# Substitutions in an antibody Fv against Protein yippee-like

The target was Protein yippee-like, from Mesangiospermae.

Target sequence: MGRLFLINLEGDFYSCKHCRTHFALEDDVISRSFICRHGMAHLFDKVVNVTFGEKEERMMLSGLKTVVDIFCVACGSILGWRYEVVHEQNQKYKEGKFILEMFKVLGPADNLFLAVQEALAAGSDADD

Starting Fv, with VH and VL each numbered sequentially: VH: EVQLVESGGGLVQPGGSLRLSCAASGFTFGNSEMNWVRQAPGKGLEWVGQIENKVNDFTTHYAESVKGRFTISRDDSKNSLYLQMNSLKTEDTAVYYCARALASNLSIKYWGQGTTVTVSS VL: DIVMTQTPLSLSVTPGQPASISCKSSQSLLGNLGLTLLNWVLQKPGQSPQRLIYEVSKLHSGVPDRFSGSGSGTDFTLKISRVEAEDVGVYYCMQSLVPYTFGQGTKLEIK

Structure prediction before any mutation:
């Protein structure tokens, strides 16, 4: 039947803009000061419901890094990356940590708004 | 479930010292910016100070009213936040809250129950 | 040293009626990453403070949608569209740009 088992996050979470799959908790953001080509990104301690691409060396604004891209396990949307190797000693805290590009995700307030809209739509249907 | 539990409050004479502790559970303490906020009896909230996480070298900041007298520290291996209060004054009498700010938006999402400090002769 | 000024400091409201609280900062709360770092905190009687609103207008999970926040630059407003008995408490605005400063608080009571 359904072979895809998704981890459900409770509380304030980030989710896929495309399919609403849950990725990470607001509480697990390590740093919000990342600027990427596509806009703001956050560094996360933990991310769920993603698949990984091939290891690649990338020249980033902060220096050469080895990363893997991360993708939504449900819809395949590219979301950001995980740091595999960071050479600069003052950046070693990034190793094993995840970047989610904020343009690719719904934030906790977005998810709350959508849940309210879905509840109202269910009530409206009942009025007919 | 996130919990912040303050302890170490009590009665102390002016000029004395007291050390407050905050035990944290239910989240990765080492990623957190931690704060002390106080509330004098019948008064509003007053930020006391903060200590940043390891990414920012555990940098501390203090309100002018406590600078030089209070020291914030943390022990990430024990999930604990501390406030060392020296040269206490009667105006330091308050409930002291341990508070966790989030790196994503710098809001304070979690507050402890508070511990009461009374500075009186 | 950002000063946060709330008005009014006390508010008595008939149940079902709207309430509005103003918060003014001594300087812009717009940070260098494009976020405006204005927060609202609620302390209900006998309880610890709790997050109500962050980033001007974003509701903490579980806050009813009759609460809304707005504003920009130095001028901010918290609104409750229909006050209920459970809304009693003290409302603080708080800036988180450098590091934190609270307003004086606004006590909301039911008439």
């Amino acid at each position: 039947m359904g072979r895809l088992f998704l981890i459900n996050l409770e509380g304030d979470f980030y989710s896929c803009k495309h399919c609403r799959t849950h990725f990470a908790l607001e509480d697990d953001v390590i740093s919000r000061s990342f600027i990427c080509r596509h806009g703001m990104a956050h560094l996360f301690d933990k991310v769920v419901n993603v698949t990984f691409g091939e290891k690649e060396e990338r020249m980033m604004l902060s220096g050469l890094k080895t990363v893997v891209d991360i993708f939504c396990v449900a819809c395949g949307s590219i979301l950001g990356w995980r740091y595999e190797v960071v050479h600069e000693q003052n950046q070693k805290y990034k190793e094993g940590k995840f970047i989610l590009e904020m343009f690719k995700v719904l934030g906790p307030a977005d998810n709350l708004f959508l849940a309210v809209q879905e509840a109202l739509a269910a009530g409206s249907d009942a009025d007919d | 479930e996130v919990q912040l539990v303050e302890s170490g409050g009590g009665l102390v004479q002016p000029g004395g010292s007291l050390r407050l502790s905050c035990a944290a559970s239910g989240f990765t303490f080492g990623n957190s910016e931690m704060n002390w906020v106080r509330q004098a009896p019948g008064k509003g909230l007053e930020w006391v100070g903060q200590i940043e996480n390891k990414v920012n070298d555990f940098t501390t900041h203090y309100a002018e009213s406590v600078k030089g007298r209070f020291t914030i520290s943390r022990d990430d291996s024990k999930n604990s936040l501390y406030l060392q209060m020296n040269s206490l004054k009667t105006e330091d009498t308050a409930v002291y809250y341990c508070a966790r700010a989030l790196a994503s938006n710098l809001s304070i999402k979690y507050w402890g129950q508070g511990t009461t400090v009374t500075v009186s002769s | 040293d950002i000063v946060m000024t709330q008005t009014p400091l006390s508010l008595s409201v008939t149940p079902g009626q709207p309430a509005s609280i103003s918060c003014k900062s001594s300087q812009s709360l717009l940070g260098n990453l494009g976020l405006t770092l204005l927060n609202w905190v609620l302390q209900k009687p006998g309880q610890s403070p709790q997050r109500l609103i962050y980033e001007v207008s974003k509701l903490h999970s579980g806050v009813p949608d009759r609460f809304s926040g707005s504003g920009s630059g130095t001028d901010f407003t918290l609104k409750i569209s229909r006050v209920e008995a459970e809304d009693v408490g003290v409302y603080y605005c708080m800036q988180s740009l450098v590091p934190y400063t609270f307003g004086q608080g606004t006590k909301l009571e039911i008439k």

Every structure and every effect on binding described here came from computation, not from an experiment.

## Trial 1: VH A103W and K109R

With VH A103W and K109R in CDR-H3, predicted binding was far weaker than for the starting design, the first parent. VH A103 had rested against target V29 and I30, while VH K109 formed salt bridges with target D12, E26 and D27. The variant could not be placed reliably. Tryptophan may have been too bulky, but neither substitution was tested alone.

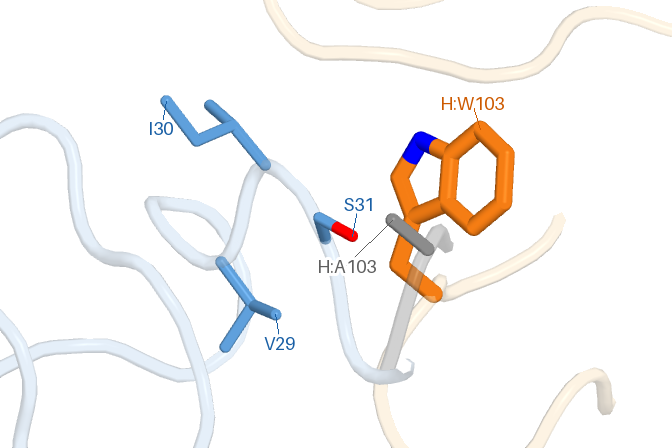
VH A103W near target V29, I30 and S31, with the old side chain gray, the new one orange and target residues blue. These views use one predicted model apiece and draw its polar contacts as dashes; some don't hold up in repeat predictions, and the text doesn't count them.

## Trial 2: VH L102Y and Y110N, VL Y54R

Combining VH L102Y and Y110N with VL Y54R left the design far behind in the prediction. In the parent, VH L102 lay against target E26, VH Y110 packed and hydrogen-bonded with target D27, and framework residue VL Y54 only grazed the target. No dependable pose emerged, so losing the contacts of VH Y110 was only one possible cause.

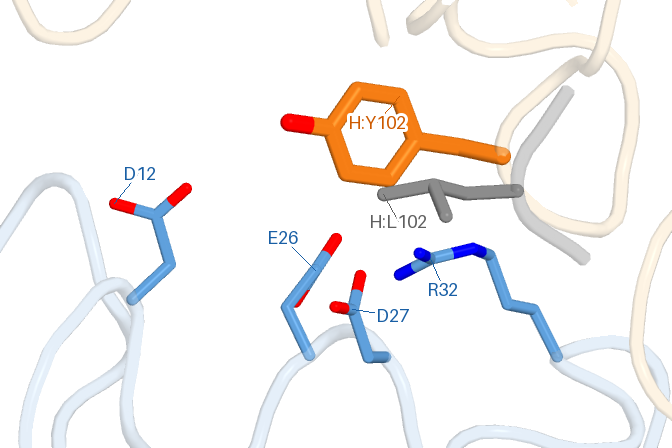
VH L102Y with target D12, E26, D27 and R32.

## Trial 3: VH S104L

VH S104L, in CDR-H3, reduced predicted binding. Serine had touched target V29, and leucine reached target E26 and H42 as well. Neighboring VH A103 lost its contact with target V29 while gaining a backbone hydrogen bond to target R32. The larger side chain may have shifted the loop unfavorably despite making more contacts.

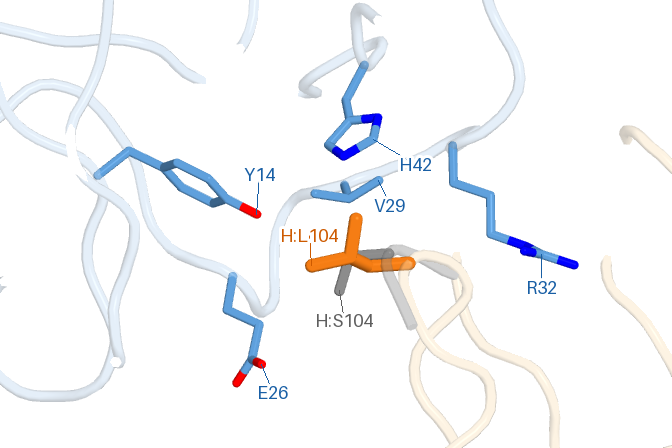
VH S104L among target E26, V29, R32 and H42.

## Trial 4: VH N105F

The CDR-H3 variant VH N105F ranked worse. Asparagine had donated a hydrogen bond to target E26, which a phenylalanine side chain cannot do. That loss was a plausible cause, although the variant's pose was too uncertain to confirm it.

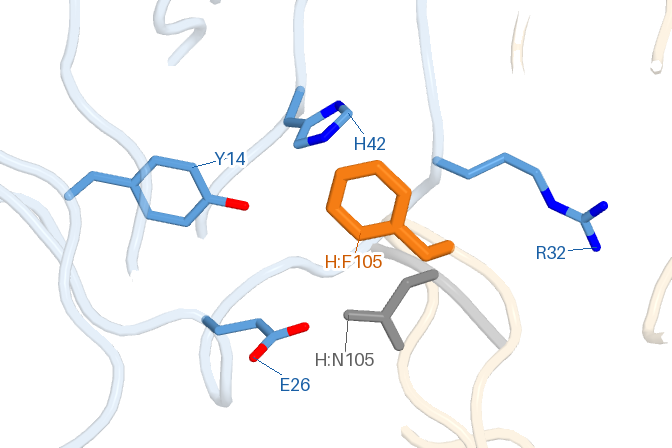
VH N105F with target Y14, E26, R32 and H42.

## Trial 5: VH R100F

VH R100F improved predicted binding, and the variant became the parent. This CDR-H3 arginine had engaged target D27 through packing, a salt bridge and a hydrogen bond to its backbone, whereas phenylalanine scarcely reached it.

Elsewhere, VH N53 and V55 gained contacts with target I30, while links from VH N31 to target D45 and from VH K109 to target E26 disappeared. The benefit may have come from this wider rearrangement, since the local contacts did not explain it.

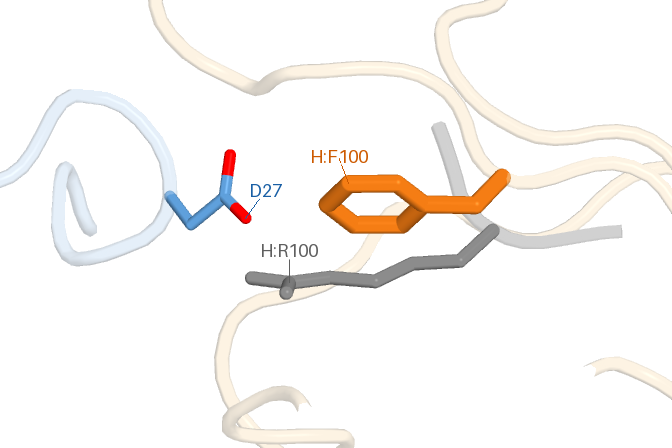
VH R100F beside target D27.

## Trial 6: VH K54V and L106D, VL L29I

Together, VH K54V, VH L106D and VL L29I came out ahead in the prediction and were carried forward. In CDR-H2, valine packed against target Y93, where lysine had made no lasting contact. In CDR-H3, aspartate replaced leucine's packing against target R32 with a salt bridge. VL position 29, in CDR-L1, had no persistent contact either way. Both VH substitutions suited their partners chemically, but their contributions could not be separated.

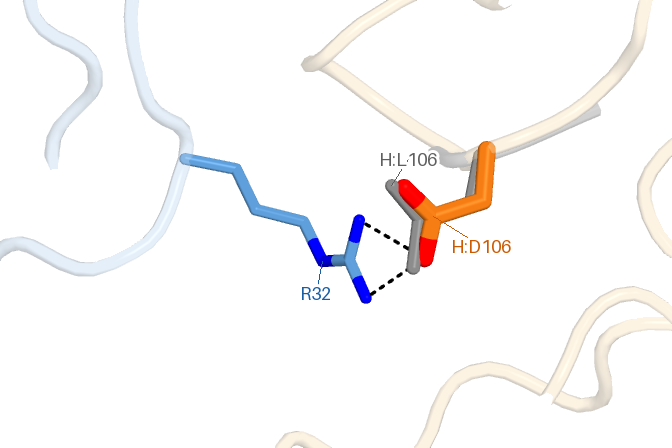
VH L106D beside target R32.

## Trial 7: VH V54M and N105E

The variant with VH V54M and N105E was predicted to bind far more weakly. VH V54 had packed against target Y93, and VH N105 had lightly touched target E26 and R32. Glutamate may have been repelled by target E26, but without a trustworthy pose, a poor fit for methionine could not be excluded.

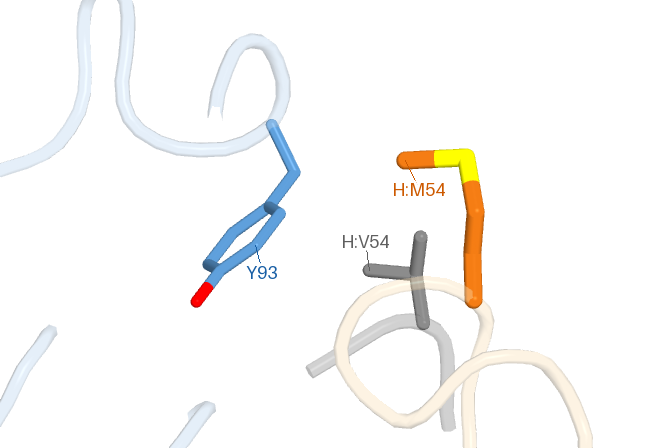
VH V54M, laid onto the parent's pose, beside target Y93.

## Trial 8: VH F100R

The reversion VH F100R ranked better and supplied the next parent. Where phenylalanine had only brushed target D27, arginine again hydrogen-bonded to its backbone. VH T28 also gained a hydrogen bond to target D45, and VL R51 a salt bridge with target E26. Because the opposite substitution had helped in trial 5, the preference here apparently depended on the substitutions made in between.

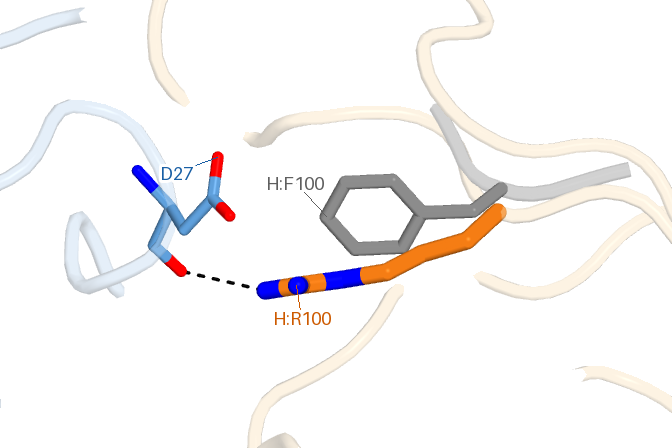
VH F100R beside target D27.

## Trial 9: VH L102H and S104Y, VL L33V

Predicted binding was greatly reduced by VH L102H and S104Y with VL L33V. In the parent, VH L102 packed against target E26, VH S104 hydrogen-bonded to that same glutamate, and VL L33 touched target I35 and M40. The variant had no reliable placement. Crowding at VH position 104 would fit trial 3, though the other substitutions could have contributed.

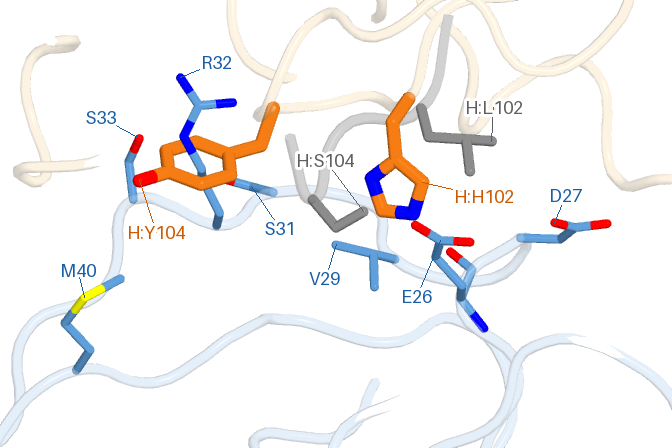
VH S104Y and L102H, laid onto the parent's pose, near target E26, D27, V29 and R32.

## Trial 10: VH A103D and D106R, VL Y54R

A design carrying VH A103D, VH D106R and VL Y54R ranked far worse. Aspartate at VH position 103 gained a salt bridge with target R32 but gave up alanine's packing against target V29 and I30. Arginine at VH position 106 replaced a salt bridge with a like charge close to target R32, while VL position 54 remained peripheral. Repulsion and lost nonpolar packing probably outweighed the new contacts.

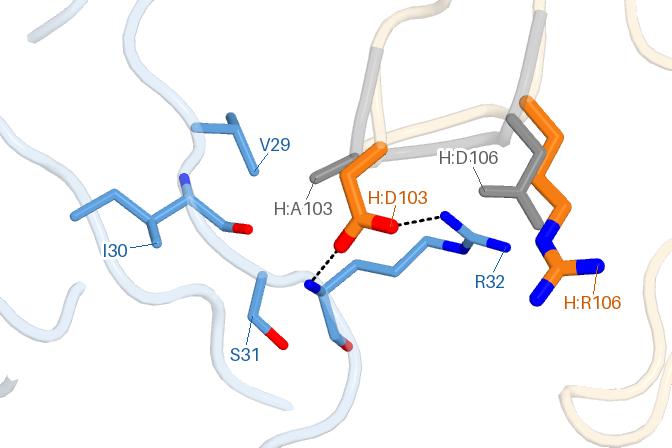
VH A103D and D106R with target V29, I30, S31 and R32.

## Trial 11: VL G31D and H60A

With VL G31D and H60A, predicted binding was stronger, and both were kept. The CDR-L1 aspartate formed a salt bridge with target R32, where glycine had made no stable contact. In CDR-L2, alanine lost histidine's faint contact with target D12. Meanwhile, target E26 gained packing from VH S104 but lost salt bridges with VH K109 and VL R51. The new charge pair was a plausible source of the gain, though it was not isolated.

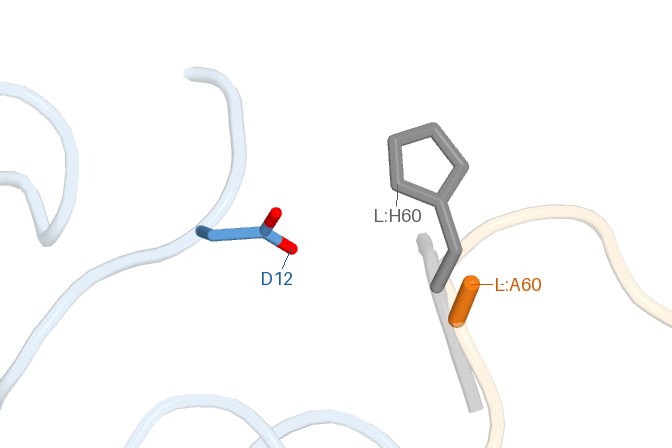
VL H60A near target D12.

## Trial 12: VH S104T

VH S104T left predicted binding essentially unchanged, so the parent stayed. Like serine, threonine hydrogen-bonded to target E26 and packed against target E26 and V29. There appeared to be room for an extra methyl group with the hydroxyl retained.

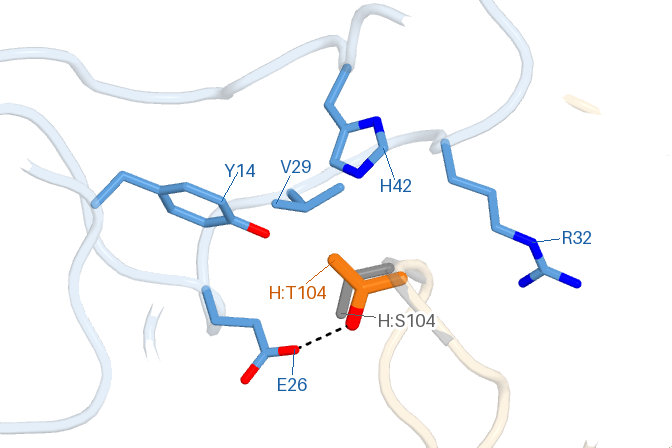
VH S104T among target Y14, E26, V29 and H42.

## Trial 13: VL I29L, D31E and L33N

The CDR-L1 combination VL I29L, D31E and L33N ranked about level with the parent and was not kept. Glutamate preserved the salt bridge with target R32, suggesting that charge mattered more than length. VL position 33 traded packing against target R32 for target M40, and VL position 29 still made no lasting contact.

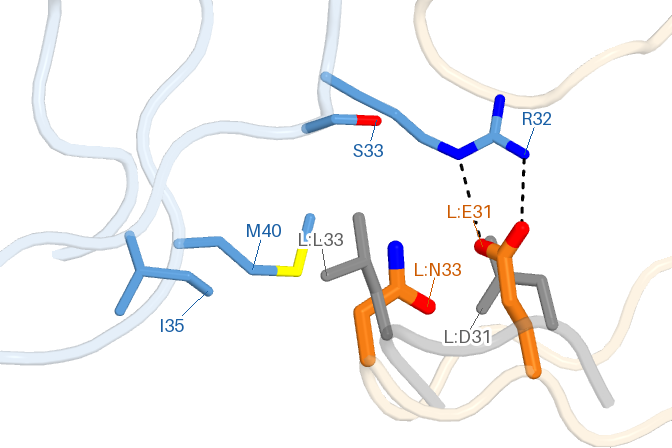
VL L33N and D31E with target R32, S33, I35 and M40.

## Trial 14: VH V54I

After VH V54I, predicted binding was about the same, and valine was retained. Both branched, nonpolar side chains packed against target Y93, so the extra carbon apparently added little.

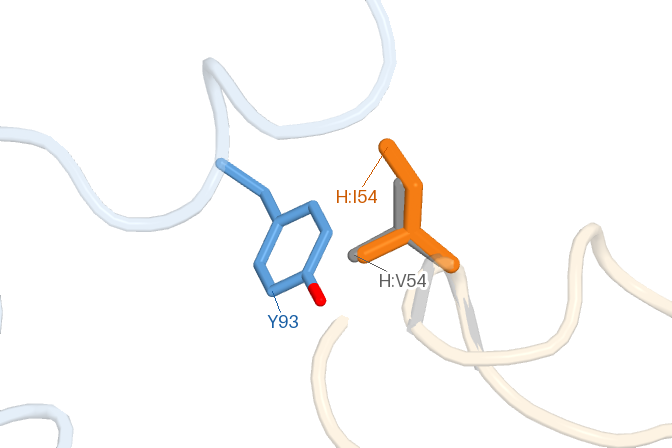
VH V54I beside target Y93.

## Trial 15: VH D106G

VH D106G came out roughly even in the prediction and was not adopted. Glycine gave up the salt bridge with target R32, and VL L35 also lost its packing there, while VH N31 gained packing against target D45. The bridge therefore seemed dispensable in this parent, perhaps because VL D31 already paired with the same arginine.

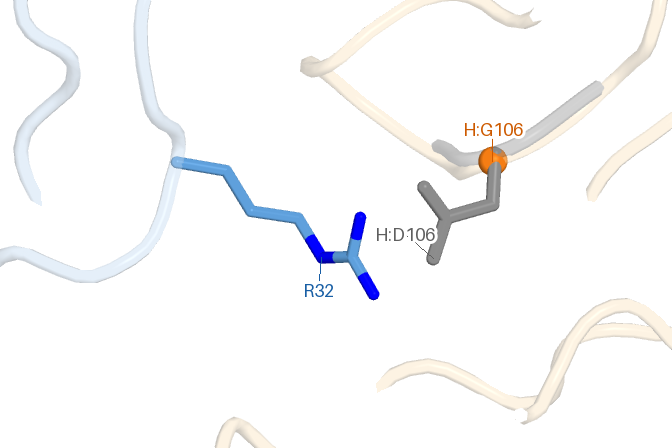
VH D106G beside target R32.

## The final design

The best design was the parent established in trial 11, which ranked far better than the start and had a confidently predicted interface. It carried VH K54V and L106D with VL L29I, G31D and H60A.

Final sequences: VH: EVQLVESGGGLVQPGGSLRLSCAASGFTFGNSEMNWVRQAPGKGLEWVGQIENVVNDFTTHYAESVKGRFTISRDDSKNSLYLQMNSLKTEDTAVYYCARALASNDSIKYWGQGTTVTVSS VL: DIVMTQTPLSLSVTPGQPASISCKSSQSILDNLGLTLLNWVLQKPGQSPQRLIYEVSKLASGVPDRFSGSGSGTDFTLKISRVEAEDVGVYYCMQSLVPYTFGQGTKLEIK

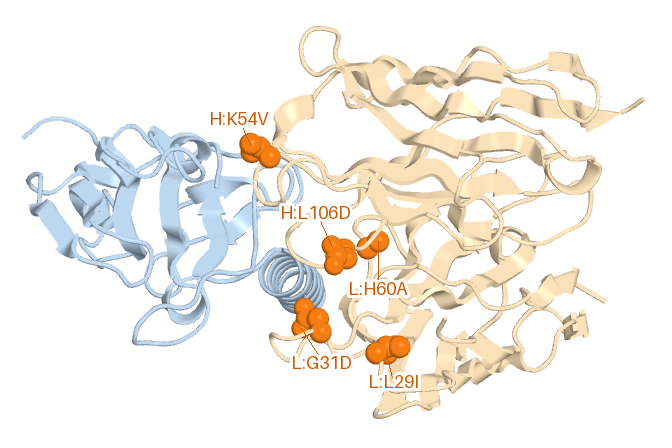
The final complex, with the target pale blue, the binder pale orange and side chains that differ from the start as orange spheres.

## What the target wanted from a binder

CDR-H3 carried much of the modelled interface, along the target loop residues from E26 to R32. The predictions favored a small nonpolar residue at VH position 103, serine or threonine at VH position 104, and a neutral hydrogen-bond donor at VH position 105. VH R100, K109 and Y110 supplied polar partners for target D27, and VH L102 packed against target E26.

Around this core, the predictions favored valine or isoleucine at VH position 54 against target Y93, and an acidic partner for target R32. Either aspartate or glutamate served at VL position 31, and with VL D31 present, VH D106 was optional.

Designs fared worse with bulky residues at VH positions 103 to 105, or with like charges placed near target E26 or R32, although much of that evidence came from combined substitutions.